# A helical minibinder against an LPP20-like lipoprotein domain

The target was an LPP20-like domain-containing lipoprotein from Arcobacteraceae: MRTKKGLFITFLACSTLVFTACSSKDEQVIEVPNCIIAGAKAPAWACGTYSDESKFLAVGSAPMSKLGYDFTRKEALANARASLVQQIEVEVKAKVETYMNTAGLKENESVQKVTTMVSKQTSKLTLKESNQLSFWENPNDNYLYVLIGMTKSNIDKKIDDEVQKALDELDLI

The starting design was a 67-residue minibinder: NYLDELEDLEDKVLDFMLEAMKEIEKLEKNGDEESKKKYEEYMAIYFEAMDMYDSLQKMKEEYKKLQ

Modelled complex:
Amino acid sequence: MRTKKGLFITFLACSTLVFTACSSKDEQVIEVPNCIIAGAKAPAWACGTYSDESKFLAVGSAPMSKLGYDFTRKEALANARASLVQQIEVEVKAKVETYMNTAGLKENESVQKVTTMVSKQTSKLTLKESNQLSFWENPNDNYLYVLIGMTKSNIDKKIDDEVQKALDELDLI
Amino acid sequence: NYLDELEDLEDKVLDFMLEAMKEIEKLEKNGDEESKKKYEEYMAIYFEAMDMYDSLQKMKEEYKKLQ
Repeated sequence: MRTKKGLFITFLACSTLVFTACSSKDEQVIEVPNCIIAGAKAPAWACGTYSDESKFLAVGSAPMSKLGYDFTRKEALANARASLVQQIEVEVKAKVETYMNTAGLKENESVQKVTTMVSKQTSKLTLKESNQLSFWENPNDNYLYVLIGMTKSNIDKKIDDEVQKALDELDLI
Repeated sequence: NYLDELEDLEDKVLDFMLEAMKEIEKLEKNGDEESKKKYEEYMAIYFEAMDMYDSLQKMKEEYKKLQ
């Protein structure tokens, strides 16, 4: 008679424990460090912690000019676009190397020529298609920061097209 | 034709913008007064090329509307 009573208590305790295990701290706040630039709280993108899987992104800045806000914004945008061109040149180099190694065209001079030809065209596309997405004026350093972006799929397609054109022009295909 | 001429000029303006941008990056790394003056000169020239690029886009759009 005592054994049946103990068995029911044991089953009840096991059931209670199972239901309490699911609440593993949805309230556990992981502190993400604030973006601080020159002692001012900045948007996350100004520190490079913002990403978008569909875009290449770059940040540029310029000091507030006595020539006015429009001049300052244009200067910041020029600097952002320079950074974006450099990022895409790295992508071009990696893709050209992959294409040519897969095709058995491993000569360094040929890889460099194709990379240079393709990078010129993707850099022009970058200037044409990159757009300002956001801005932030830092009150402590008196700089204007801008975020620019452009669609990755357009660049990827341009790289593919320009690689084929460059290989054909160089008689490598 | 007129559109081909505008696109040829656009391509040359973009070439120039890229070259000016590369010089601006080199000059920005230097701190001496000669480099700072040249940086400002190239930046101003880059802005004029941007305005020319924008004008070419408007002219192309106007021409396409007339077709």

All structures and binding effects described here were computational predictions, with no experimental measurements behind them.

The site lay on the target's helices, running from Phe71 to Glu89 and from Lys120 to Lys128. Its middle offered the nonpolar surfaces of Ala78, Ala82 and Leu127, surrounded largely by charged and polar side chains.

On the binder's first helix, Leu14, Met17, Leu18 and Met21 gathered around target Leu127, while Glu10, Asp11 and Asp15 formed salt bridges with target lysines. On its second helix, Met43, Tyr46 and Phe47 covered the stretch from Phe71 to Ala78. Each new design was built on the running best and compared with it.

## The middle of the site and the second helix

The first design changed glutamate 10 to phenylalanine, methionine 21 to phenylalanine, glutamate 25 to arginine and phenylalanine 47 to tryptophan. The result was a large predicted loss. The binder could no longer be placed reliably, so its new contacts were unknown. Glu10 had paired with target Lys128, Met21 had lain against Arg81, Ala82 and Leu127, Glu25 had hydrogen-bonded to Gln86, and Phe47 had covered Phe71, Lys74 and Glu75. Crowding by larger rings was plausible, but no single change could be blamed.

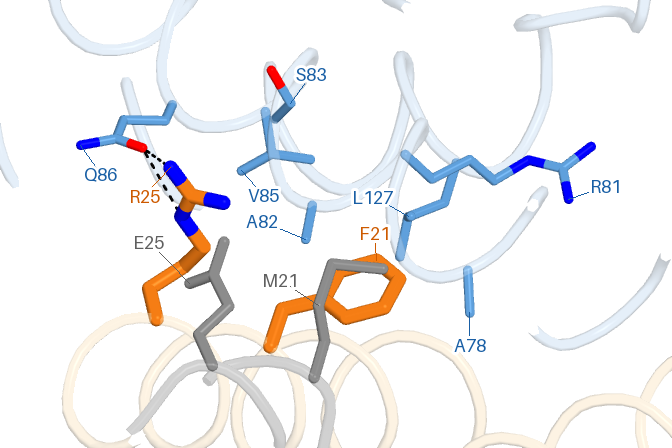
Methionine 21 to phenylalanine and glutamate 25 to arginine near target Arg81, Ala82, Gln86 and Leu127, with old side chains gray, new ones orange and target residues blue. In every panel, a dashed line is a polar contact in that particular model; the description keeps to bonds found in a majority of the models.

With tyrosine 39 changed to aspartate, computed binding went down. The tyrosine had hydrogen-bonded to target Glu75, whereas the aspartate made no lasting contact. Binder Met43 also lost Glu75 and Ala78, and Met17 lost Leu127, although Lys22 gained a salt bridge to Glu89. A short, negative side chain was probably a poor partner for the target's glutamate.

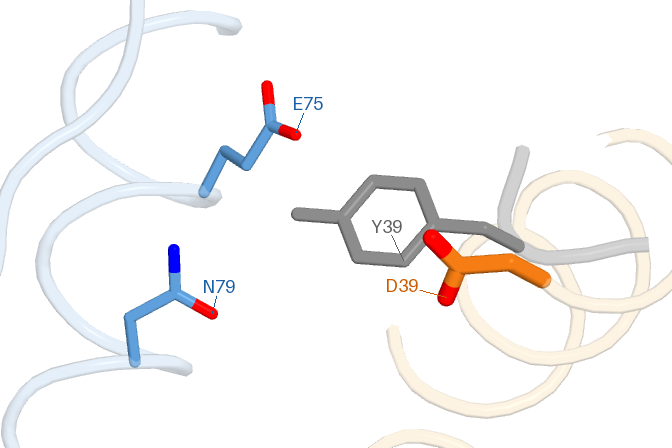
Tyrosine 39 to aspartate, with target Glu75 and Asn79.

Changing tyrosine 46 to histidine came out behind in the prediction. Tyrosine had rested against target Ala78, which histidine only grazed, and binder Leu14 and Leu18 each lost some contact. The smaller, more polar ring likely covered the alanine's methyl group less well.

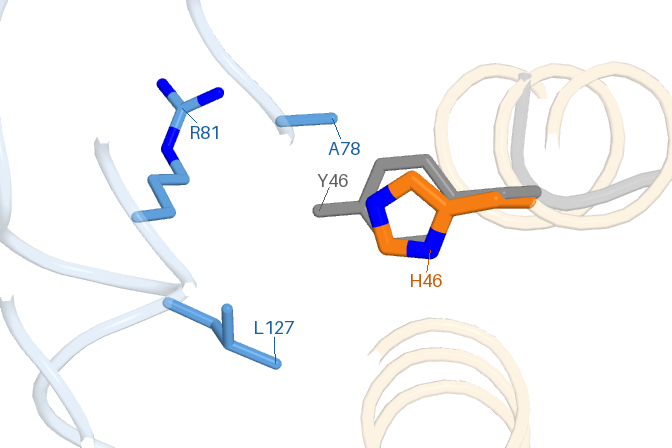
Tyrosine 46 to histidine, with target Ala78, Arg81 and Leu127.

Changing methionine 50 to glutamate was computed to be favorable. The methionine had no persistent partner on the target, but the glutamate formed a salt bridge with Arg81. This new pairing of opposite charges was the likely source of the gain, and the design became the running best.

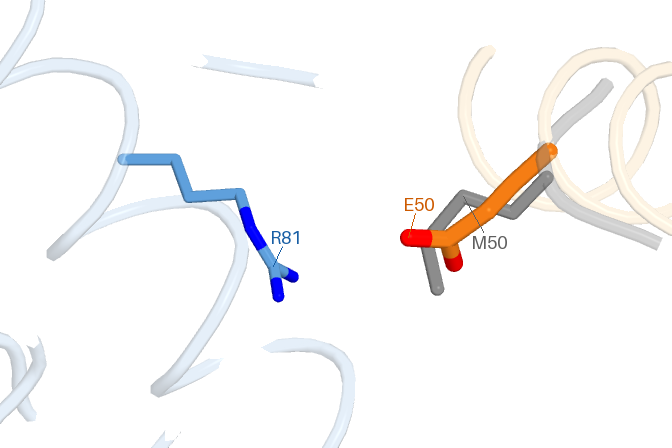
Methionine 50 to glutamate, with target Arg81.

## The first helix and the region around Asn79

The next design changed glutamate 25 to tyrosine and glutamate 28 to arginine, and predicted binding was stronger. Tyr25 gave up the glutamate's hydrogen bond to target Gln86 but still lay against Ala82 and Gln86. Glu28 had only brushed Asn79, whereas Arg28 hydrogen-bonded to its side chain and backbone and to Ser83. Arginine's reach and multiple donor groups suited this polar patch, although the two changes were not tested separately. Both were carried forward.

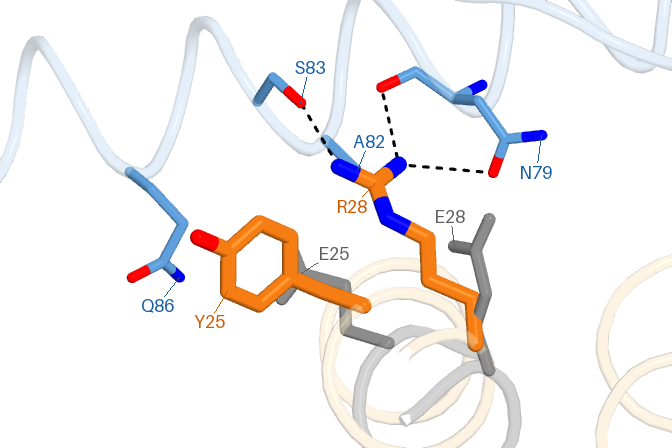
Glutamate 25 to tyrosine and glutamate 28 to arginine, with target Asn79, Ala82, Ser83 and Gln86.

Changing valine 13 to alanine left predicted binding about the same. Neither side chain engaged the target. Elsewhere, binder Met21 picked up Val85 and Glu10 lost its salt bridge to Lys128. The running best kept valine.

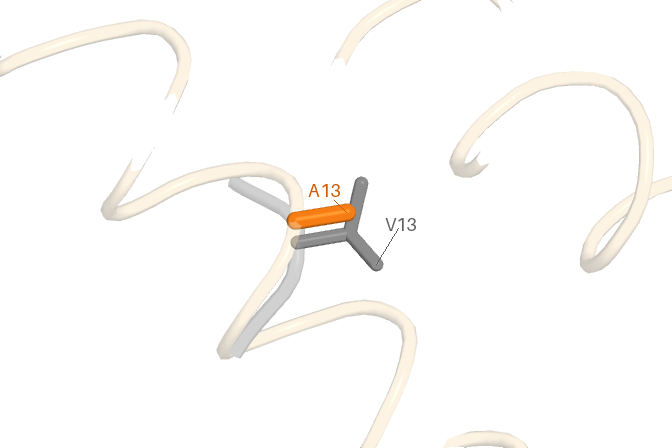
Valine 13 to alanine, with no target residue near enough to be drawn.

Changing methionine 17 to phenylalanine together with tyrosine 39 to lysine gave a predicted loss. Phe17 still touched target Leu127, but binder Leu18 and Met21 lost that leucine while finding other neighbors. Tyr39 had by now been hydrogen-bonding to both Glu75 and Asn79 and leaning on Glu75. Lysine kept only the Asn79 bond, forming no salt bridge despite its charge. Either change could have been responsible.

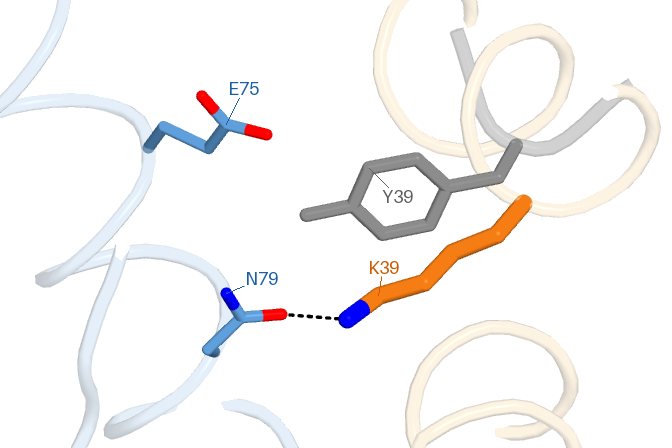
Tyrosine 39 to lysine, with target Glu75 and Asn79.

## Around Leu127 and Glu89

Another design changed leucine 14 to phenylalanine, leucine 18 to phenylalanine, lysine 22 to glutamate and isoleucine 24 to leucine. Computed binding fell sharply. Phe14 traded target Lys128 for Lys120 and Ser123, and Phe18 traded Leu127 for Val85. Glu22 placed a negative charge beside Glu89, which lysine had lightly touched, and Leu24 lost a faint contact with Asn79. Binder Glu10 and Asp15 lost their bridges to Lys128 and Lys124, although Asp11 gained one to Lys120. Both disturbed packing and charge repulsion may have contributed.

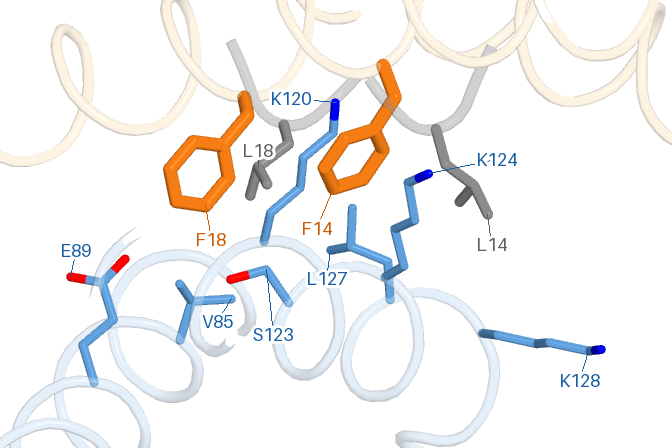
Leucine 14 and leucine 18 each changed to phenylalanine, with target Val85, Ser123, Lys124 and Leu127.

Changing lysine 22 to histidine made no appreciable difference in the prediction. Histidine lay against target Glu89 and hydrogen-bonded to it, a closer engagement than lysine's. However, binder Leu14 and Met17 lost Leu127, perhaps offsetting this and other new contacts. The running best stayed as it was.

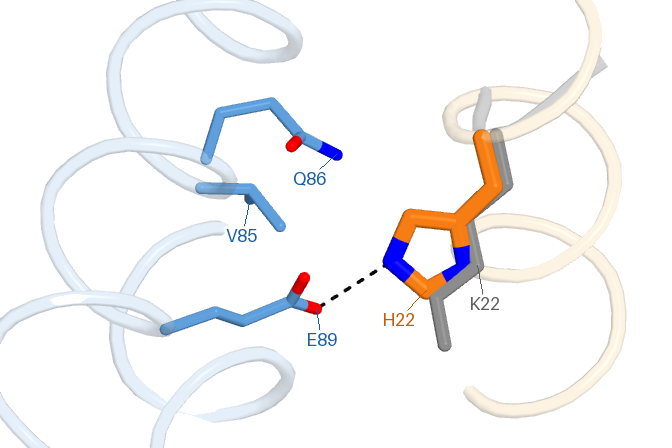
Lysine 22 to histidine, with target Val85, Gln86 and Glu89.

## The outskirts and the two ends of the site

When tyrosine 63 was changed to tryptophan, computed binding held level. Both rings lay away from the target, so the added surface had nothing there to cover. The change was not kept.

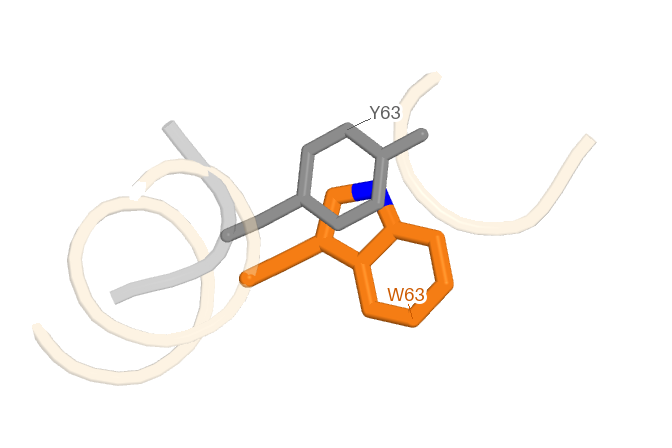
Tyrosine 63 to tryptophan, with no target residue within drawing range.

The following design changed aspartate 11 to alanine, aspartate 15 to glutamate, tyrosine 46 to phenylalanine and phenylalanine 47 to tryptophan. It came out far behind in the prediction, with no dependable binding arrangement. Asp11 had paired with target Lys124 and Asp15 with Lys120 and Lys124, while Tyr46 and Phe47 had covered the region from Phe71 to Ala78. Both designs containing Trp47 had now lost a defined arrangement, which made that larger ring a suspect, but it was never tested alone.

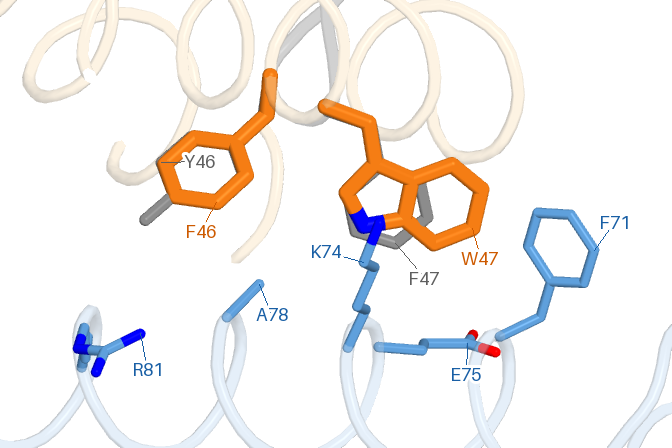
Phenylalanine 47 to tryptophan and tyrosine 46 to phenylalanine, with target Phe71, Lys74, Glu75 and Ala78.

Changing methionine 17 to histidine was neutral for predicted binding. Histidine touched target Leu127 as methionine had, while neighboring contacts shuffled, with losses at Leu127 and Lys128 and gains at Ser83, Val85 and Lys120. The position seemed to tolerate some polarity. Methionine stayed in the running best.

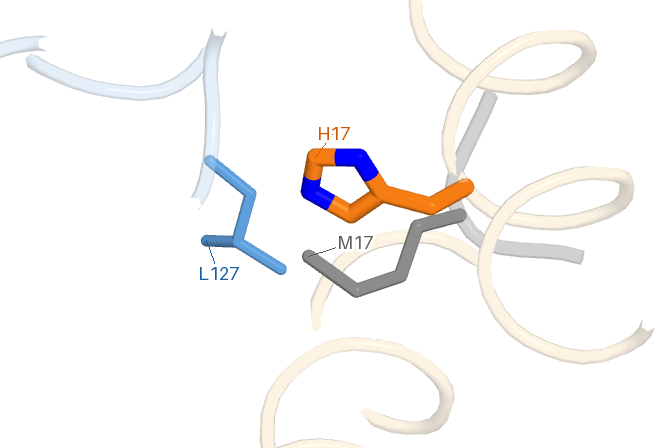
Methionine 17 to histidine, with target Leu127.

## From Phe71 across the alanine patch

The next design changed methionine 21 to leucine, lysine 22 to histidine, glutamate 40 to tryptophan and lysine 64 to histidine. Computed binding went up. Leu21 kept methionine's contacts with target Arg81, Ala82 and Leu127 and added Ala78. His22 again hydrogen-bonded to Glu89. Trp40 lay against Phe71 and Glu75, where the glutamate had made no regular contact, and position 64 remained outside the interface. Binder Tyr46 gained a hydrogen bond to Arg81, and the Glu50 salt bridge, which had lapsed, reappeared, while Leu18 lost Leu127.

Because His22 alone had been neutral, the added nonpolar coverage from Leu21 and Trp40 was a reasonable explanation, though neither was isolated. All four changes entered the running best.

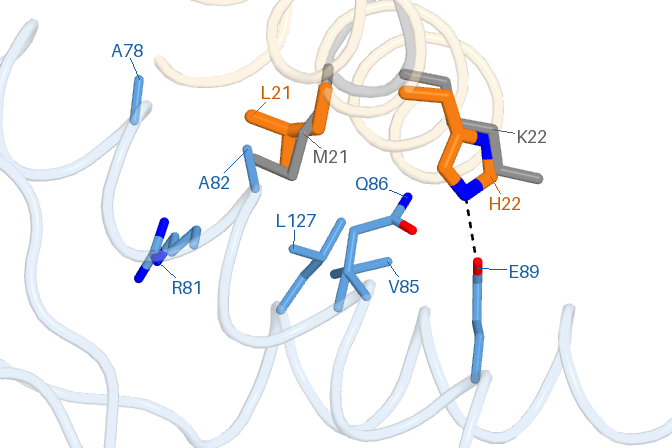
Methionine 21 to leucine and lysine 22 to histidine, with target Ala78, Arg81, Ala82, Glu89 and Leu127.

Changing glutamate 10 to lysine, tyrosine 25 to glutamate, methionine 43 to tyrosine and glutamate 50 to phenylalanine brought a large predicted loss. The salt bridges from position 10 to target Lys128 and from position 50 to Arg81 both disappeared. Glu25 only skimmed Ala82 and Gln86, where tyrosine had covered them along with Ser83. Tyr43 kept Glu75 and Ala78 and added a hydrogen bond to Asn79, but binder Arg28 lost its bonds to the Asn79 backbone and Ser83, and Tyr39 lost its bond to Glu75. The new bond was apparently small compensation for so much lost polar pairing.

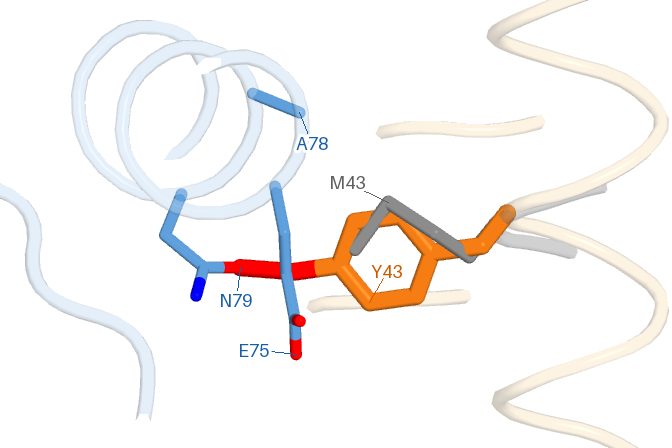
Methionine 43 to tyrosine, with target Glu75, Ala78 and Asn79.

## Arg81 and the lysine cluster

Changing tyrosine 46 to phenylalanine on its own left computed binding essentially unchanged. The ring still covered target Ala78, but the hydrogen bond to Arg81 was gone. Taken with the earlier histidine, this suggested that a largely nonpolar ring mattered more than the hydroxyl. Tyrosine was retained.

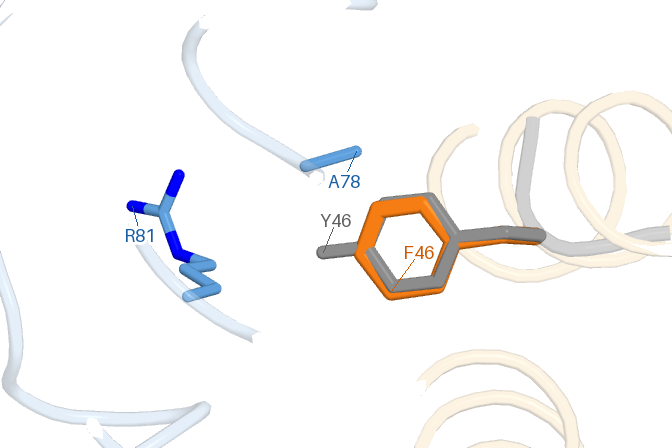
Tyrosine 46 to phenylalanine, with target Ala78 and Arg81.

Changing aspartate 15 to threonine produced neither a predicted gain nor a loss. Salt bridges to target Lys120 and Lys124 gave way to a hydrogen bond with Lys124. Exposed charge pairs compete with water and can contribute little, which may explain the tolerance. The running best kept aspartate.

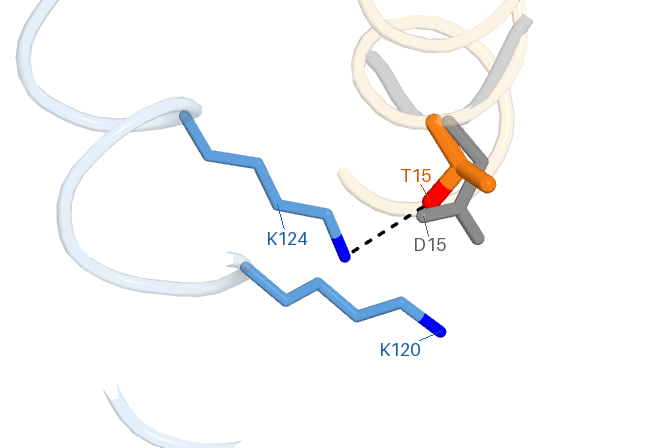
Aspartate 15 to threonine, with target Lys120 and Lys124.

Changing leucine 14 to arginine, tyrosine 25 to valine, tyrosine 46 to histidine and glutamate 50 to aspartate was computed to be unfavorable. Arg14 lost target Leu127 and brought a positive charge close to Lys128, which lost its contacts with binder Glu10 and Tyr53. Val25 no longer reached Ser83. His46 preserved the Ala78 and Arg81 contacts, and Asp50 kept the salt bridge. Repulsion at position 14 was a plausible contributor, but His46 had already been unfavorable alone, so the cause remained uncertain.

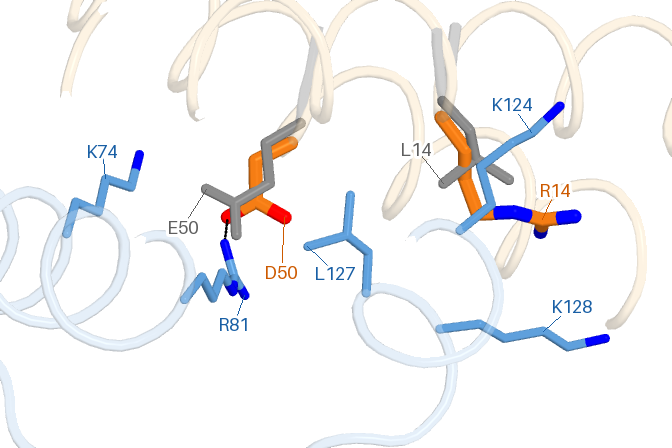
Leucine 14 to arginine and glutamate 50 to aspartate, with target Arg81, Lys124, Leu127 and Lys128.

## The whole interface

The best design overall carried Leu21, His22, Tyr25, Arg28, Trp40, Glu50 and His64. Its predicted binding was far stronger than that of the starting design, and its interface was modelled with confidence.

Its sequence was: NYLDELEDLEDKVLDFMLEALHEIYKLRKNGDEESKKKYWEYMAIYFEAEDMYDSLQKMKEEYHKLQ

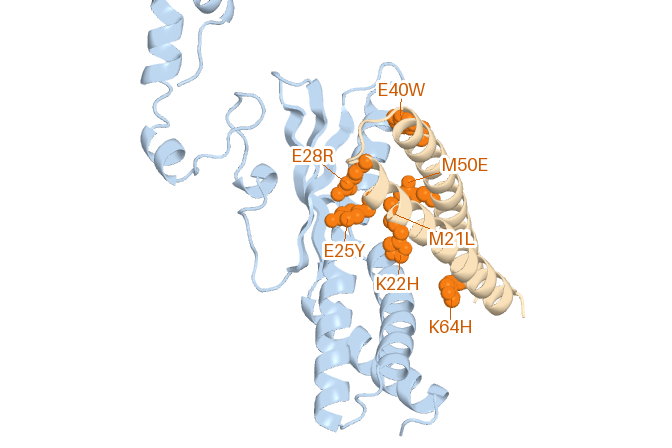
The final complex, with the target pale blue, the binder pale orange and side chains that differ from the start as orange spheres.

The predictions favored a nonpolar center. Binder leucines at 14, 18 and 21 covered the surface around target Leu127, Val85 and Ala82, while Met43 and a tyrosine or phenylalanine at 46 covered Ala78. Aromatic side chains spread outward, with Tyr25 over Ala82 and Gln86, and Trp40 and Phe47 against Phe71.

Around that center, the predictions favored matched polar groups. The clearest single gain came from glutamate at 50, facing target Arg81. Arg28 and Tyr39 supplied long hydrogen-bond donors for the region of Glu75, Asn79 and Ser83, and acids at 10, 11 and 51 met Lys128, Lys124 and Lys74. Positions 13, 15, 17, 22 and 63 each accepted a substitution with little computed effect.

The predictions argued directly against aspartate at 39 and histidine at 46. More tentatively, because the changes came in groups, they disfavored bulkier rings at 14, 18, 21 and 47, positive charges near target Lys128, and a negative charge beside Glu89.